User: How can an antibody grip a site that mixes small nonpolar side chains and exposed backbone with both acidic and basic groups? The target is a ferredoxin from a Planctomycetota bacterium.

Target: MNAHAGADAVAGWRVIASLAENPPMTISTAWIDEGCIGCGACATVCPQVFVLPMSDAEIAGSARADGLTGTNREQRSALHAHIVAECGDEIEEAAAGCPVDVIRLVA

Starting antibody Fv: VH: QVQLVQSGAELKKPGSSVKVSCKASGYISPYSTINWVKQAPGQGLEWIGRILLGFGFTHYNQDFKDKATLTVDKSTNTAYMELSSLRSEDTAVYYCARQRGNFLGDWGQGTLVTVSS VL: DIQMTQSPSTLSASVGDRVTITCKASENVEAFLSWYQQKPGKAPKLLIYGASNLETGVPSRFSGSGSGTDFTLTISSLQPDDFATYYCGQNYNGLFTFGQGTKVEVK

The predicted pose of the binder on its target:
Amino acid sequence: MNAHAGADAVAGWRVIASLAENPPMTISTAWIDEGCIGCGACATVCPQVFVLPMSDAEIAGSARADGLTGTNREQRSALHAHIVAECGDEIEEAAAGCPVDVIRLVA
Amino acid sequence: QVQLVQSGAELKKPGSSVKVSCKASGYISPYSTINWVKQAPGQGLEWIGRILLGFGFTHYNQDFKDKATLTVDKSTNTAYMELSSLRSEDTAVYYCARQRGNFLGDWGQGTLVTVSS
Amino acid sequence: DIQMTQSPSTLSASVGDRVTITCKASENVEAFLSWYQQKPGKAPKLLIYGASNLETGVPSRFSGSGSGTDFTLTISSLQPDDFATYYCGQNYNGLFTFGQGTKVEVK
């Protein structure tokens, strides 16, 4: 089980032991502000929540309680509870890894 | 647990440059972002910029765009900050910090850079 | 830039006191405010994220409140370990700015 860490899931490396000592932050909602550079890091880290259907990142409709697509910036729809439960660490990592810091998380 | 270990204190002359290192002890994700923060003597905290470790994407505070250059060595999980054209107002402790969500979670111990003639 | 103003600059207190530190943002930062503790010669340490969420391992005597422009850090019963300088910091737009700090010292 090596999908965490995101960088090299194929390697099978046990990065999680160090990260498991730091419990994830609480998350209820995520959105994307203007300024995405299209780097794709967020979608690699957490493909269940972040997608790049054109060139810029969006929140997947399947991850949002409202089911809509786009950045969620105006709607601020909550993420599904099961998404947060399964992917909370990856969501936090995706936001922290956005070099322009446009992925916003609220507890 | 991730710990960030910074290089030692530097004493520099005006006009020179300095390169401060910040090495993650233990494994750190290539999707981690390292931020740099300045604290001048007796002063508060000032954000310099950030770098995405695995890919080298950077974002700078406009005030530091011509002063600081952020780089990474992916093979050693080490972030670097180079300060150029040093002046006395560059004297400060410089911190690296790993971003968690939208906040600065893990901090290095700091590196004192002193610029004097 | 979003300016952060803390008050008071210095606060003298005794063990057992209730301590309140305020932080005011020049613009609405929603809940994208954190509190940091710094002891002499040490790096800052994250105490509170998202205005009111306690970081793991931080004692429950610390609490944060506020949103928008006005924020408060409260220490319900000051302990010897709590004599330090406290900073608020905002990251509403990916451009971190910090308050000037509040030094809590022995009365």
């Amino acid at each position: 089980m090596n999908a965490h860490a995101g960088a090299d899931a194929v390697a099978g490396w046990r990065v999680i032991a160090s990260l498991a000592e730091n419990p994830p932050m609480t998350i209820s909602t995520a959105w994307i502000d203007e300024g995405c550079i299209g780097c794709g890091a967020c979608a690699t880290v957490c493909p269940q929540v972040f997608v790049l259907p054109m060139s810029d990142a969006e929140i997947a409709g399947s991850a949002r309680a409202d089911g809509l697509t786009g950045t969620n910036r105006e709607q601020r729809s909550a993420l599904h509870a099961h998404i947060v439960a399964e992917c909370g660490d990856e969501i936090e990592e995706a936001a922290a890894g956005c070099p322009v810091d446009v992925i916003r998380l609220v507890a | 647990q991730v710990q960030l270990v910074q290089s030692g204190a530097e004493l520099k002359k005006p006009g020179s440059s300095v390169k401060v290192s910040c090495k993650a002890s233990g494994y750190i994700s290539p999707y981690s972002t390292i931020n740099w923060v300045k604290q001048a003597p007796g002063q508060g905290l000032e954000w310099i910029g950030r770098i995405l470790l695995g890919f080298g994407f950077t974002h700078y505070n406009q005030d530091f765009k011509d002063k600081a250059t952020l780089t990474v060595d992916k093979s050693t999980n080490t972030a670097y900050m180079e300060l150029s054209s040093l002046r006395s107002e560059d004297t400060a402790v410089y911190y690296c910090a790993r971003q968690r969500g939208n906040f600065l979670g893990d901090w290095g111990q700091g590196t004192l850079v002193t610029v004097s003639s | 830039d979003i300016q952060m103003t803390q008050s008071p600059s210095t606060l003298s207190a005794s063990v057992g006191d209730r301590v309140t530190i305020t932080c005011k943002a020049s613009e609405n930062v929603e809940a994208f405010l954190s509190w940091y503790q710094q002891k002499p010669g040490k790096a800052p340490k994250l105490l509170i994220y998202g205005a009111s969420n306690l970081e793991t391992g931080v004692p429950s005597r610390f609490s944060g409140s506020g949103s928008g422009t006005d924020f408060t850090l409260t220490i319900s019963s000051l302990q010897p370990d709590d004599f330090a300088t406290y900073y608020c910091g905002q990251n509403y737009n990916g451009l971190f700015t910090f308050g000037q700090g509040t030094k809590v010292e022995v009365k």

Reply: It has to cover the nonpolar surface while finding partners for the polar groups it buries. All structures and effects described here come from computational prediction, not measurement. Numbering runs sequentially along each chain and follows no antibody scheme.

User: What does light-chain F32Y do?

Reply: It is predicted to destabilize the complex greatly. In CDR-L1, F32 lies against target W31 and R104, but the tyrosine variant cannot be placed reliably. The added hydroxyl may lack room or a partner.

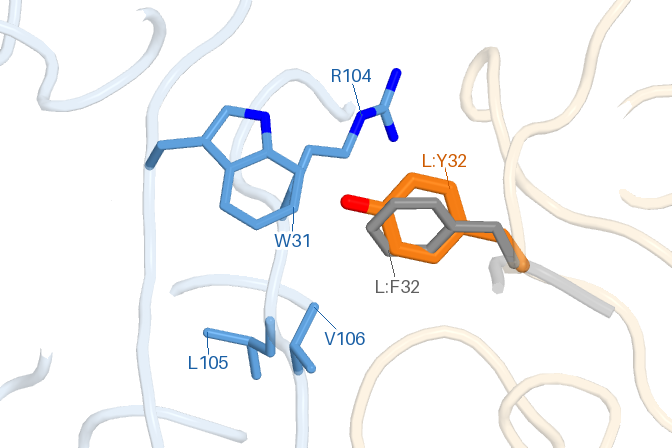
Light-chain F32Y, with the old side chain gray, the new one orange, and target residues including W31 and R104 blue. The close-ups each come from a single predicted structure, whose polar contacts are dashed; the description keeps to bonds found in a majority of the models.

User: And heavy-chain Q99W?

Reply: Predicted affinity is far lower. This CDR-H3 glutamine touches target A96 and hydrogen-bonds to target D101. No dependable binding mode emerges with tryptophan, whose rigid rings probably fit this polar spot poorly.

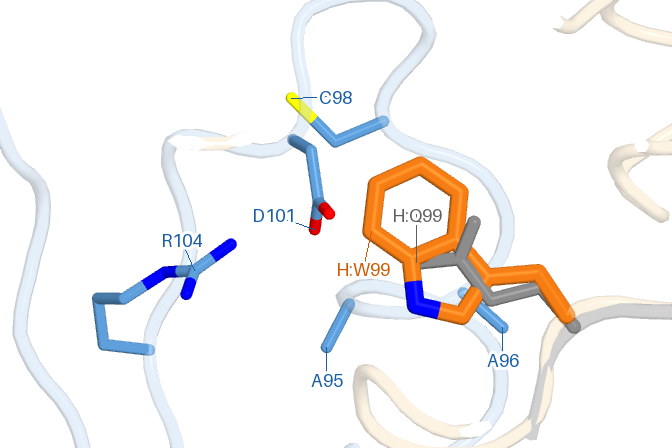
Heavy-chain Q99W, overlaid on the earlier pose, near target A96 and D101.

User: What about light-chain F32N?

Reply: This replacement is predicted to be strongly deleterious, leaving the binding geometry uncertain. Asparagine presumably cannot supply the broad face that phenylalanine offers target W31 and R104. Together with tyrosine, it suggests a preference for a plain aromatic ring.

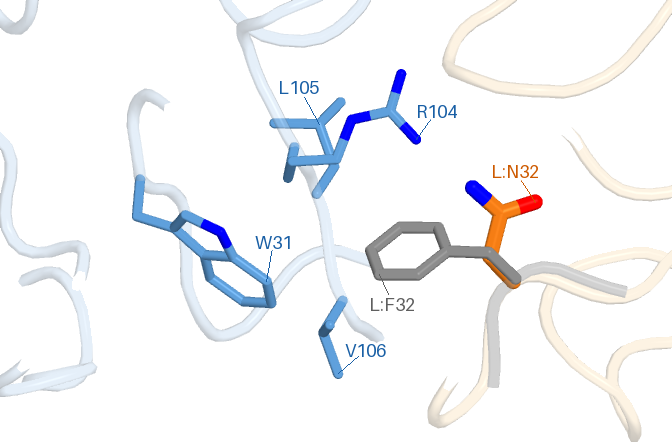
Light-chain F32N, overlaid on the earlier pose, beside target W31 and R104.

User: How does light-chain N91Y fare?

Reply: Much lower affinity is predicted. In CDR-L3, N91 hydrogen-bonds to target D101 and, through its own backbone, to target R104. The variant's contacts are unresolved, but tyrosine may crowd that arrangement.

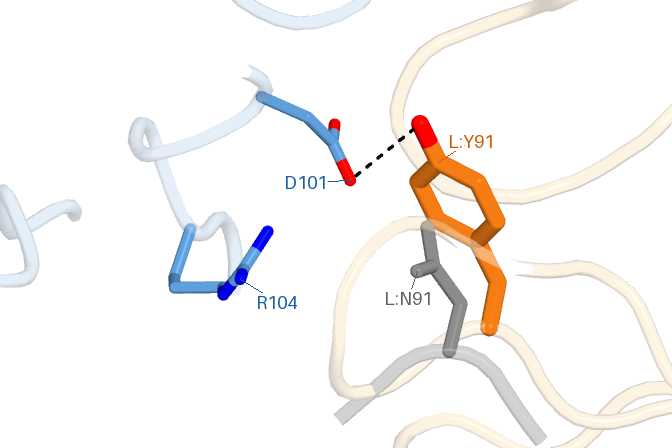
Light-chain N91Y with target D101 and R104.

User: What happens with heavy-chain R100W?

Reply: It is predicted to stabilize the complex, and this variant becomes the best design so far. The CDR-H3 arginine forms a salt bridge with target E92 and a hydrogen bond to the target P23 backbone. Tryptophan instead rests against target M25 and E92, while the heavy-chain G101 backbone gains a hydrogen bond to that glutamate. Covering the methionine, along with the new bond, may outweigh the lost polar contacts.

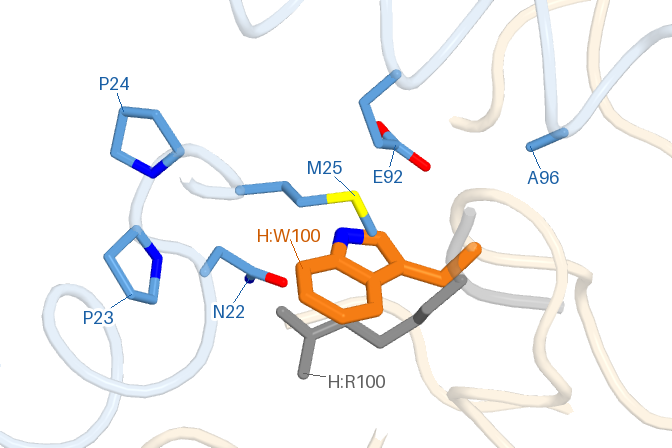
Heavy-chain R100W among target P23, M25 and E92.

User: What about heavy-chain S29I and L52I with light-chain Y92G?

Reply: Together they are predicted to be highly deleterious. Beforehand, heavy-chain S29 hydrogen-bonds to target E93, heavy-chain L52 covers target G97 and P99, and light-chain Y92 grazes target D33 and R104. The variant has no trustworthy placement. Losing the serine hydroxyl or shifting the leucine's branch could matter, but no replacement is isolated.

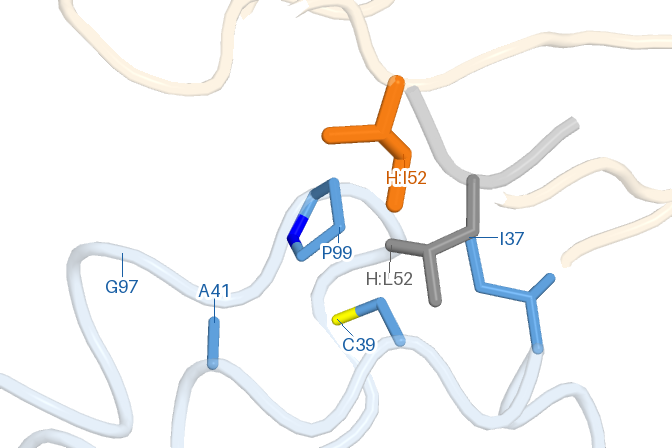
Heavy-chain L52I near target G97 and P99.

User: And heavy-chain R98S with light-chain F32W and E55Q?

Reply: Predicted affinity falls sharply, with no clear docking arrangement. Heavy-chain R98 only brushes target N22, and light-chain E55 has no consistent target contact. Tryptophan might be too bulky where light-chain F32 meets target W31 and R104, though the other replacements could disturb the antibody's loops.

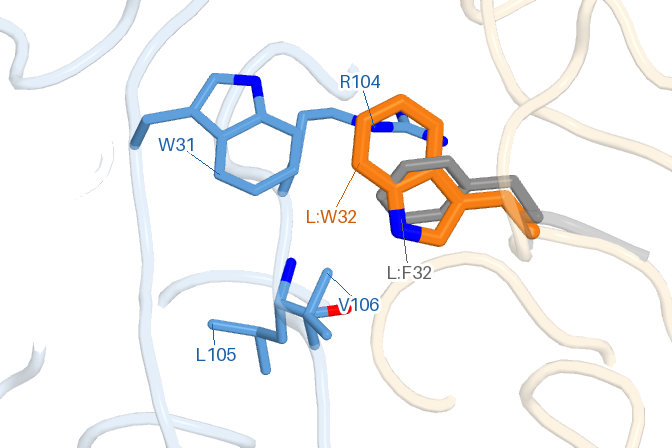
Light-chain F32W, overlaid on the earlier pose, beside target W31 and R104.

User: What do heavy-chain Q99R and G101S do with light-chain A31V?

Reply: The combination is predicted to be beneficial, and all three are carried forward. Heavy-chain R99 keeps the contact with target A96, forms a salt bridge with target D101 and hydrogen-bonds to the target A95 backbone. Heavy-chain S101 retains the backbone bond to target E92 but loses the one to target A96. Light-chain V31 newly skims target V106, while light-chain T56 loses contact with target P23. A flexible cation plausibly suits the aspartate better than glutamine or tryptophan does, but arginine cannot take sole credit.

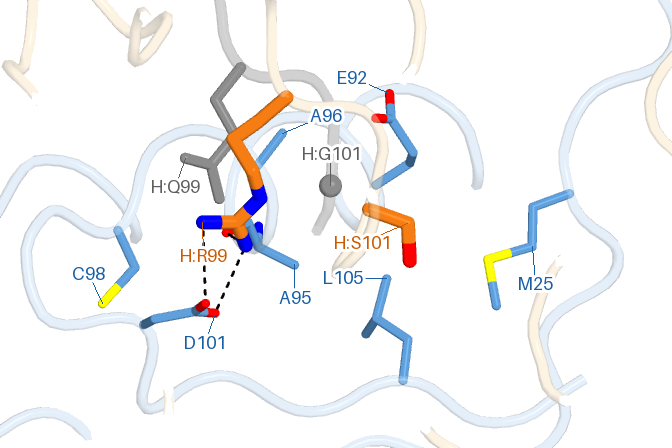
Heavy-chain Q99R and G101S with target E92, A95, A96 and D101.

User: How about light-chain E30L?

Reply: It is predicted to destabilize the complex severely. E30 in CDR-L1 forms a salt bridge with target R76, which leucine cannot do. The variant's orientation is uncertain, suggesting that this charge pair helps position the light chain.

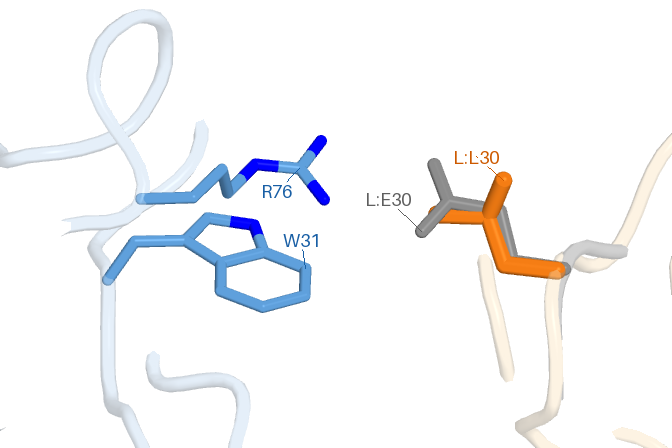
Light-chain E30L, overlaid on the earlier pose, with target W31 and R76.

User: What of heavy-chain Y31D and T33F with light-chain F96I?

Reply: Predicted affinity is much lower, and no reliable complex emerges. In CDR-H1, Y31 covers target A41, T44 and V45, while heavy-chain T33 bonds to the target A96 backbone and touches target G97. Light-chain F96 scarcely reaches target D101. Putting charge on a largely nonpolar patch and removing the threonine hydroxyl could both be costly, though their effects cannot be separated.

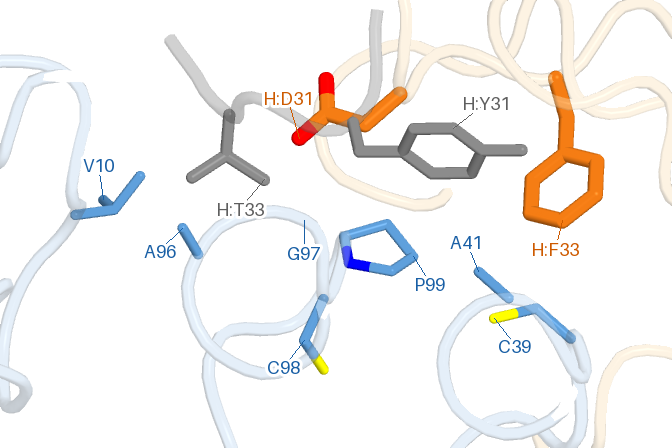
Heavy-chain Y31D and T33F near target A41, A96 and G97.

User: And heavy-chain N102S?

Reply: A strongly deleterious effect is predicted. This CDR-H3 asparagine hydrogen-bonds to target D101 and the backbone of target I103 and L105, and leans on target R104. Serine, probably too short to bridge them, merely grazes target I103 and R104. The antibody shifts: heavy-chain Y31 and R99 gain bonds to the target backbone, but heavy-chain W100 leaves target M25 and E92, and heavy-chain S101 loses its bond to that glutamate.

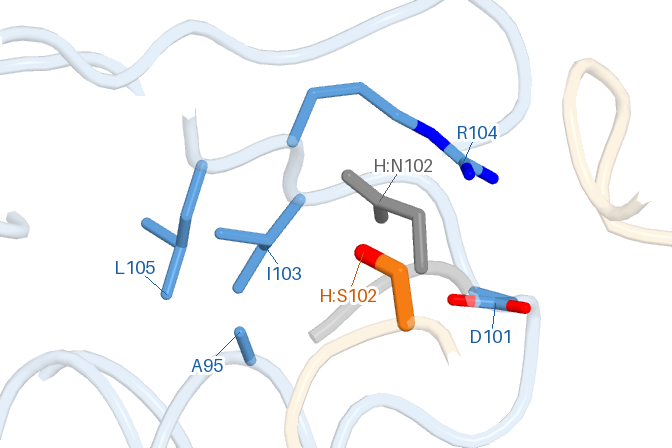
Heavy-chain N102S with target D101, I103, R104 and L105.

User: What does light-chain Y92G do alone?

Reply: Predicted affinity is higher, making this the best design so far. The tyrosine's backbone hydrogen-bonds to target R104, whereas glycine only brushes target D33 and R104. Meanwhile, heavy-chain R99 gains bonds to the backbone of target A96 and C98 and settles against target D101. Removing the ring may let the antibody seat more closely. This points to the heavy-chain replacements as the trouble in the earlier variant containing Y92G, although the background has since changed.

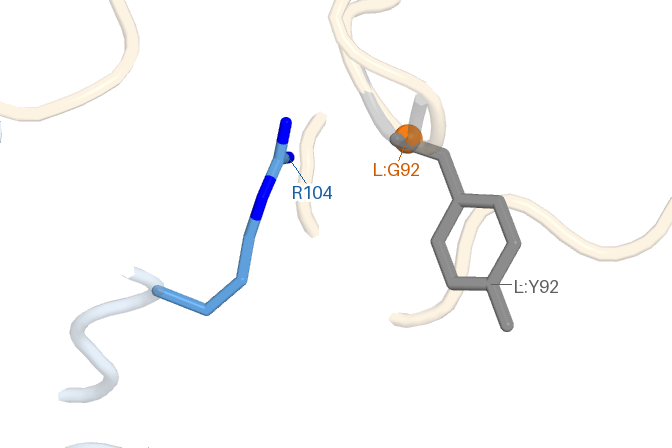
Light-chain Y92G near target R104, with the old binder overlaid on the new pose.

User: What about heavy-chain T33V and R99E with light-chain G94D?

Reply: They are predicted to destabilize the complex greatly, leaving its geometry unresolved. Valine lacks the hydroxyl that heavy-chain T33 offers the target A96 backbone. Glutamate cannot reproduce the bonds from heavy-chain R99 to the target backbone and may repel target D101. Light-chain G94 lies at the fringe of target D101 and R104, so aspartate there could add repulsion. Any of these might contribute.

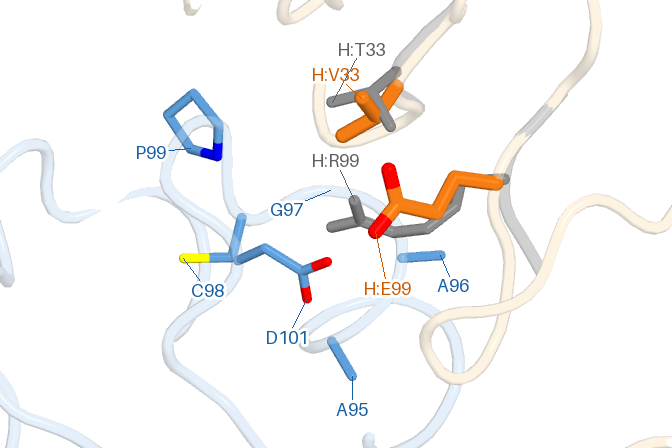
Heavy-chain R99E and T33V, overlaid on the earlier pose, near target A96 and D101.

User: How does heavy-chain N102R fare?

Reply: Predicted affinity drops steeply, and the variant cannot be positioned with confidence. Arginine could in principle pair with target D101, but is probably too long to preserve asparagine's bonds to the backbone of target I103 and L105. Alongside serine, it suggests that exact reach matters here.

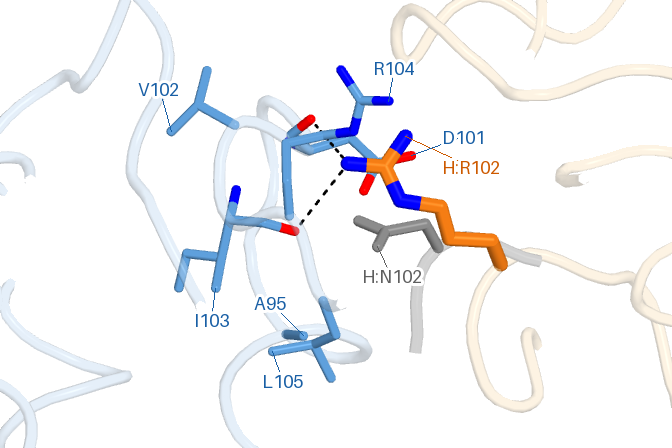
Heavy-chain N102R among target D101, I103, R104 and L105.

User: And heavy-chain R50E with light-chain N53D and N93S?

Reply: This variant is predicted to be very deleterious, with no convincing binding mode. R50 in CDR-H2 lies against target P99, bonds to its backbone and forms a salt bridge with target D101. Light-chain N53 and N93 make only glancing contact with target A107 and R104, respectively. Charge reversal is a likely cause, though it is not isolated.

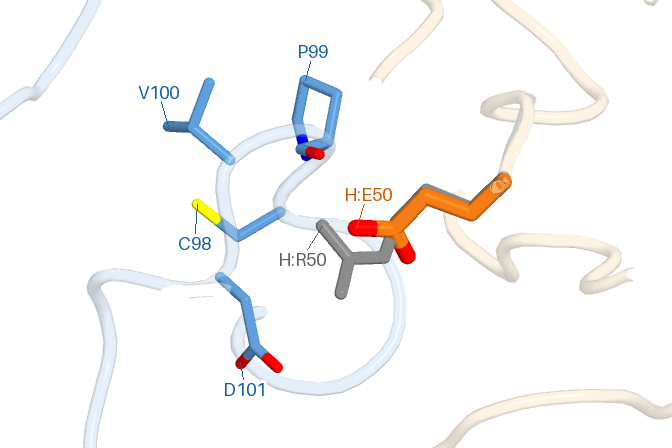
Heavy-chain R50E, overlaid on the earlier pose, beside target P99 and D101.

User: Which design is best overall?

Reply: It carries heavy-chain Q99R, R100W and G101S with light-chain A31V and Y92G. Its predicted affinity is far higher than the starting design's, and its interface is modelled with confidence.

Final design: VH: QVQLVQSGAELKKPGSSVKVSCKASGYISPYSTINWVKQAPGQGLEWIGRILLGFGFTHYNQDFKDKATLTVDKSTNTAYMELSSLRSEDTAVYYCARRWSNFLGDWGQGTLVTVSS VL: DIQMTQSPSTLSASVGDRVTITCKASENVEVFLSWYQQKPGKAPKLLIYGASNLETGVPSRFSGSGSGTDFTLTISSLQPDDFATYYCGQNGNGLFTFGQGTKVEVK

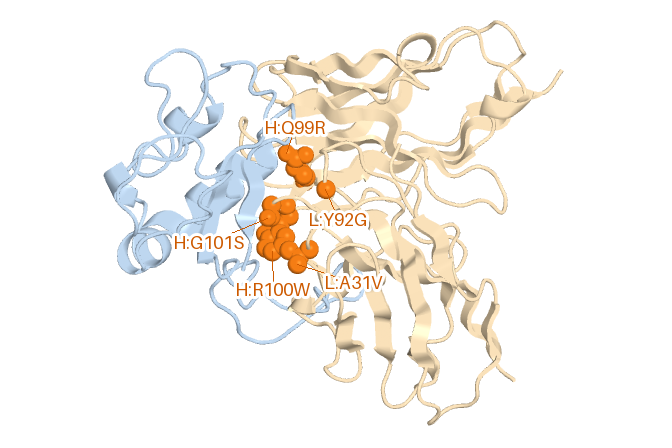
The final complex, with the target pale blue, the binder pale orange and side chains that differ from the start as orange spheres.

User: What does this target want from a binder?

Reply: The predictions favor surrounding target D101 and the nearby backbone with cations and hydrogen-bond donors: arginines at heavy-chain 50 and 99, and asparagines at heavy-chain 102 and light-chain 91. They also favor tryptophan at heavy-chain 100 against target M25, phenylalanine at light-chain 32 against target W31 and R104, glutamate at light-chain 30 facing target R76, and glycine at light-chain 92.

Heavy-chain Y31, L52 and F57 provide nonpolar cover, while heavy-chain S29 and T33 supply small hydrogen-bonding groups, though none of these is varied alone. The predictions argue against acidic groups near target D101, bulky rings within its polar network, and changes in size or polarity at light-chain 32 and heavy-chain 102.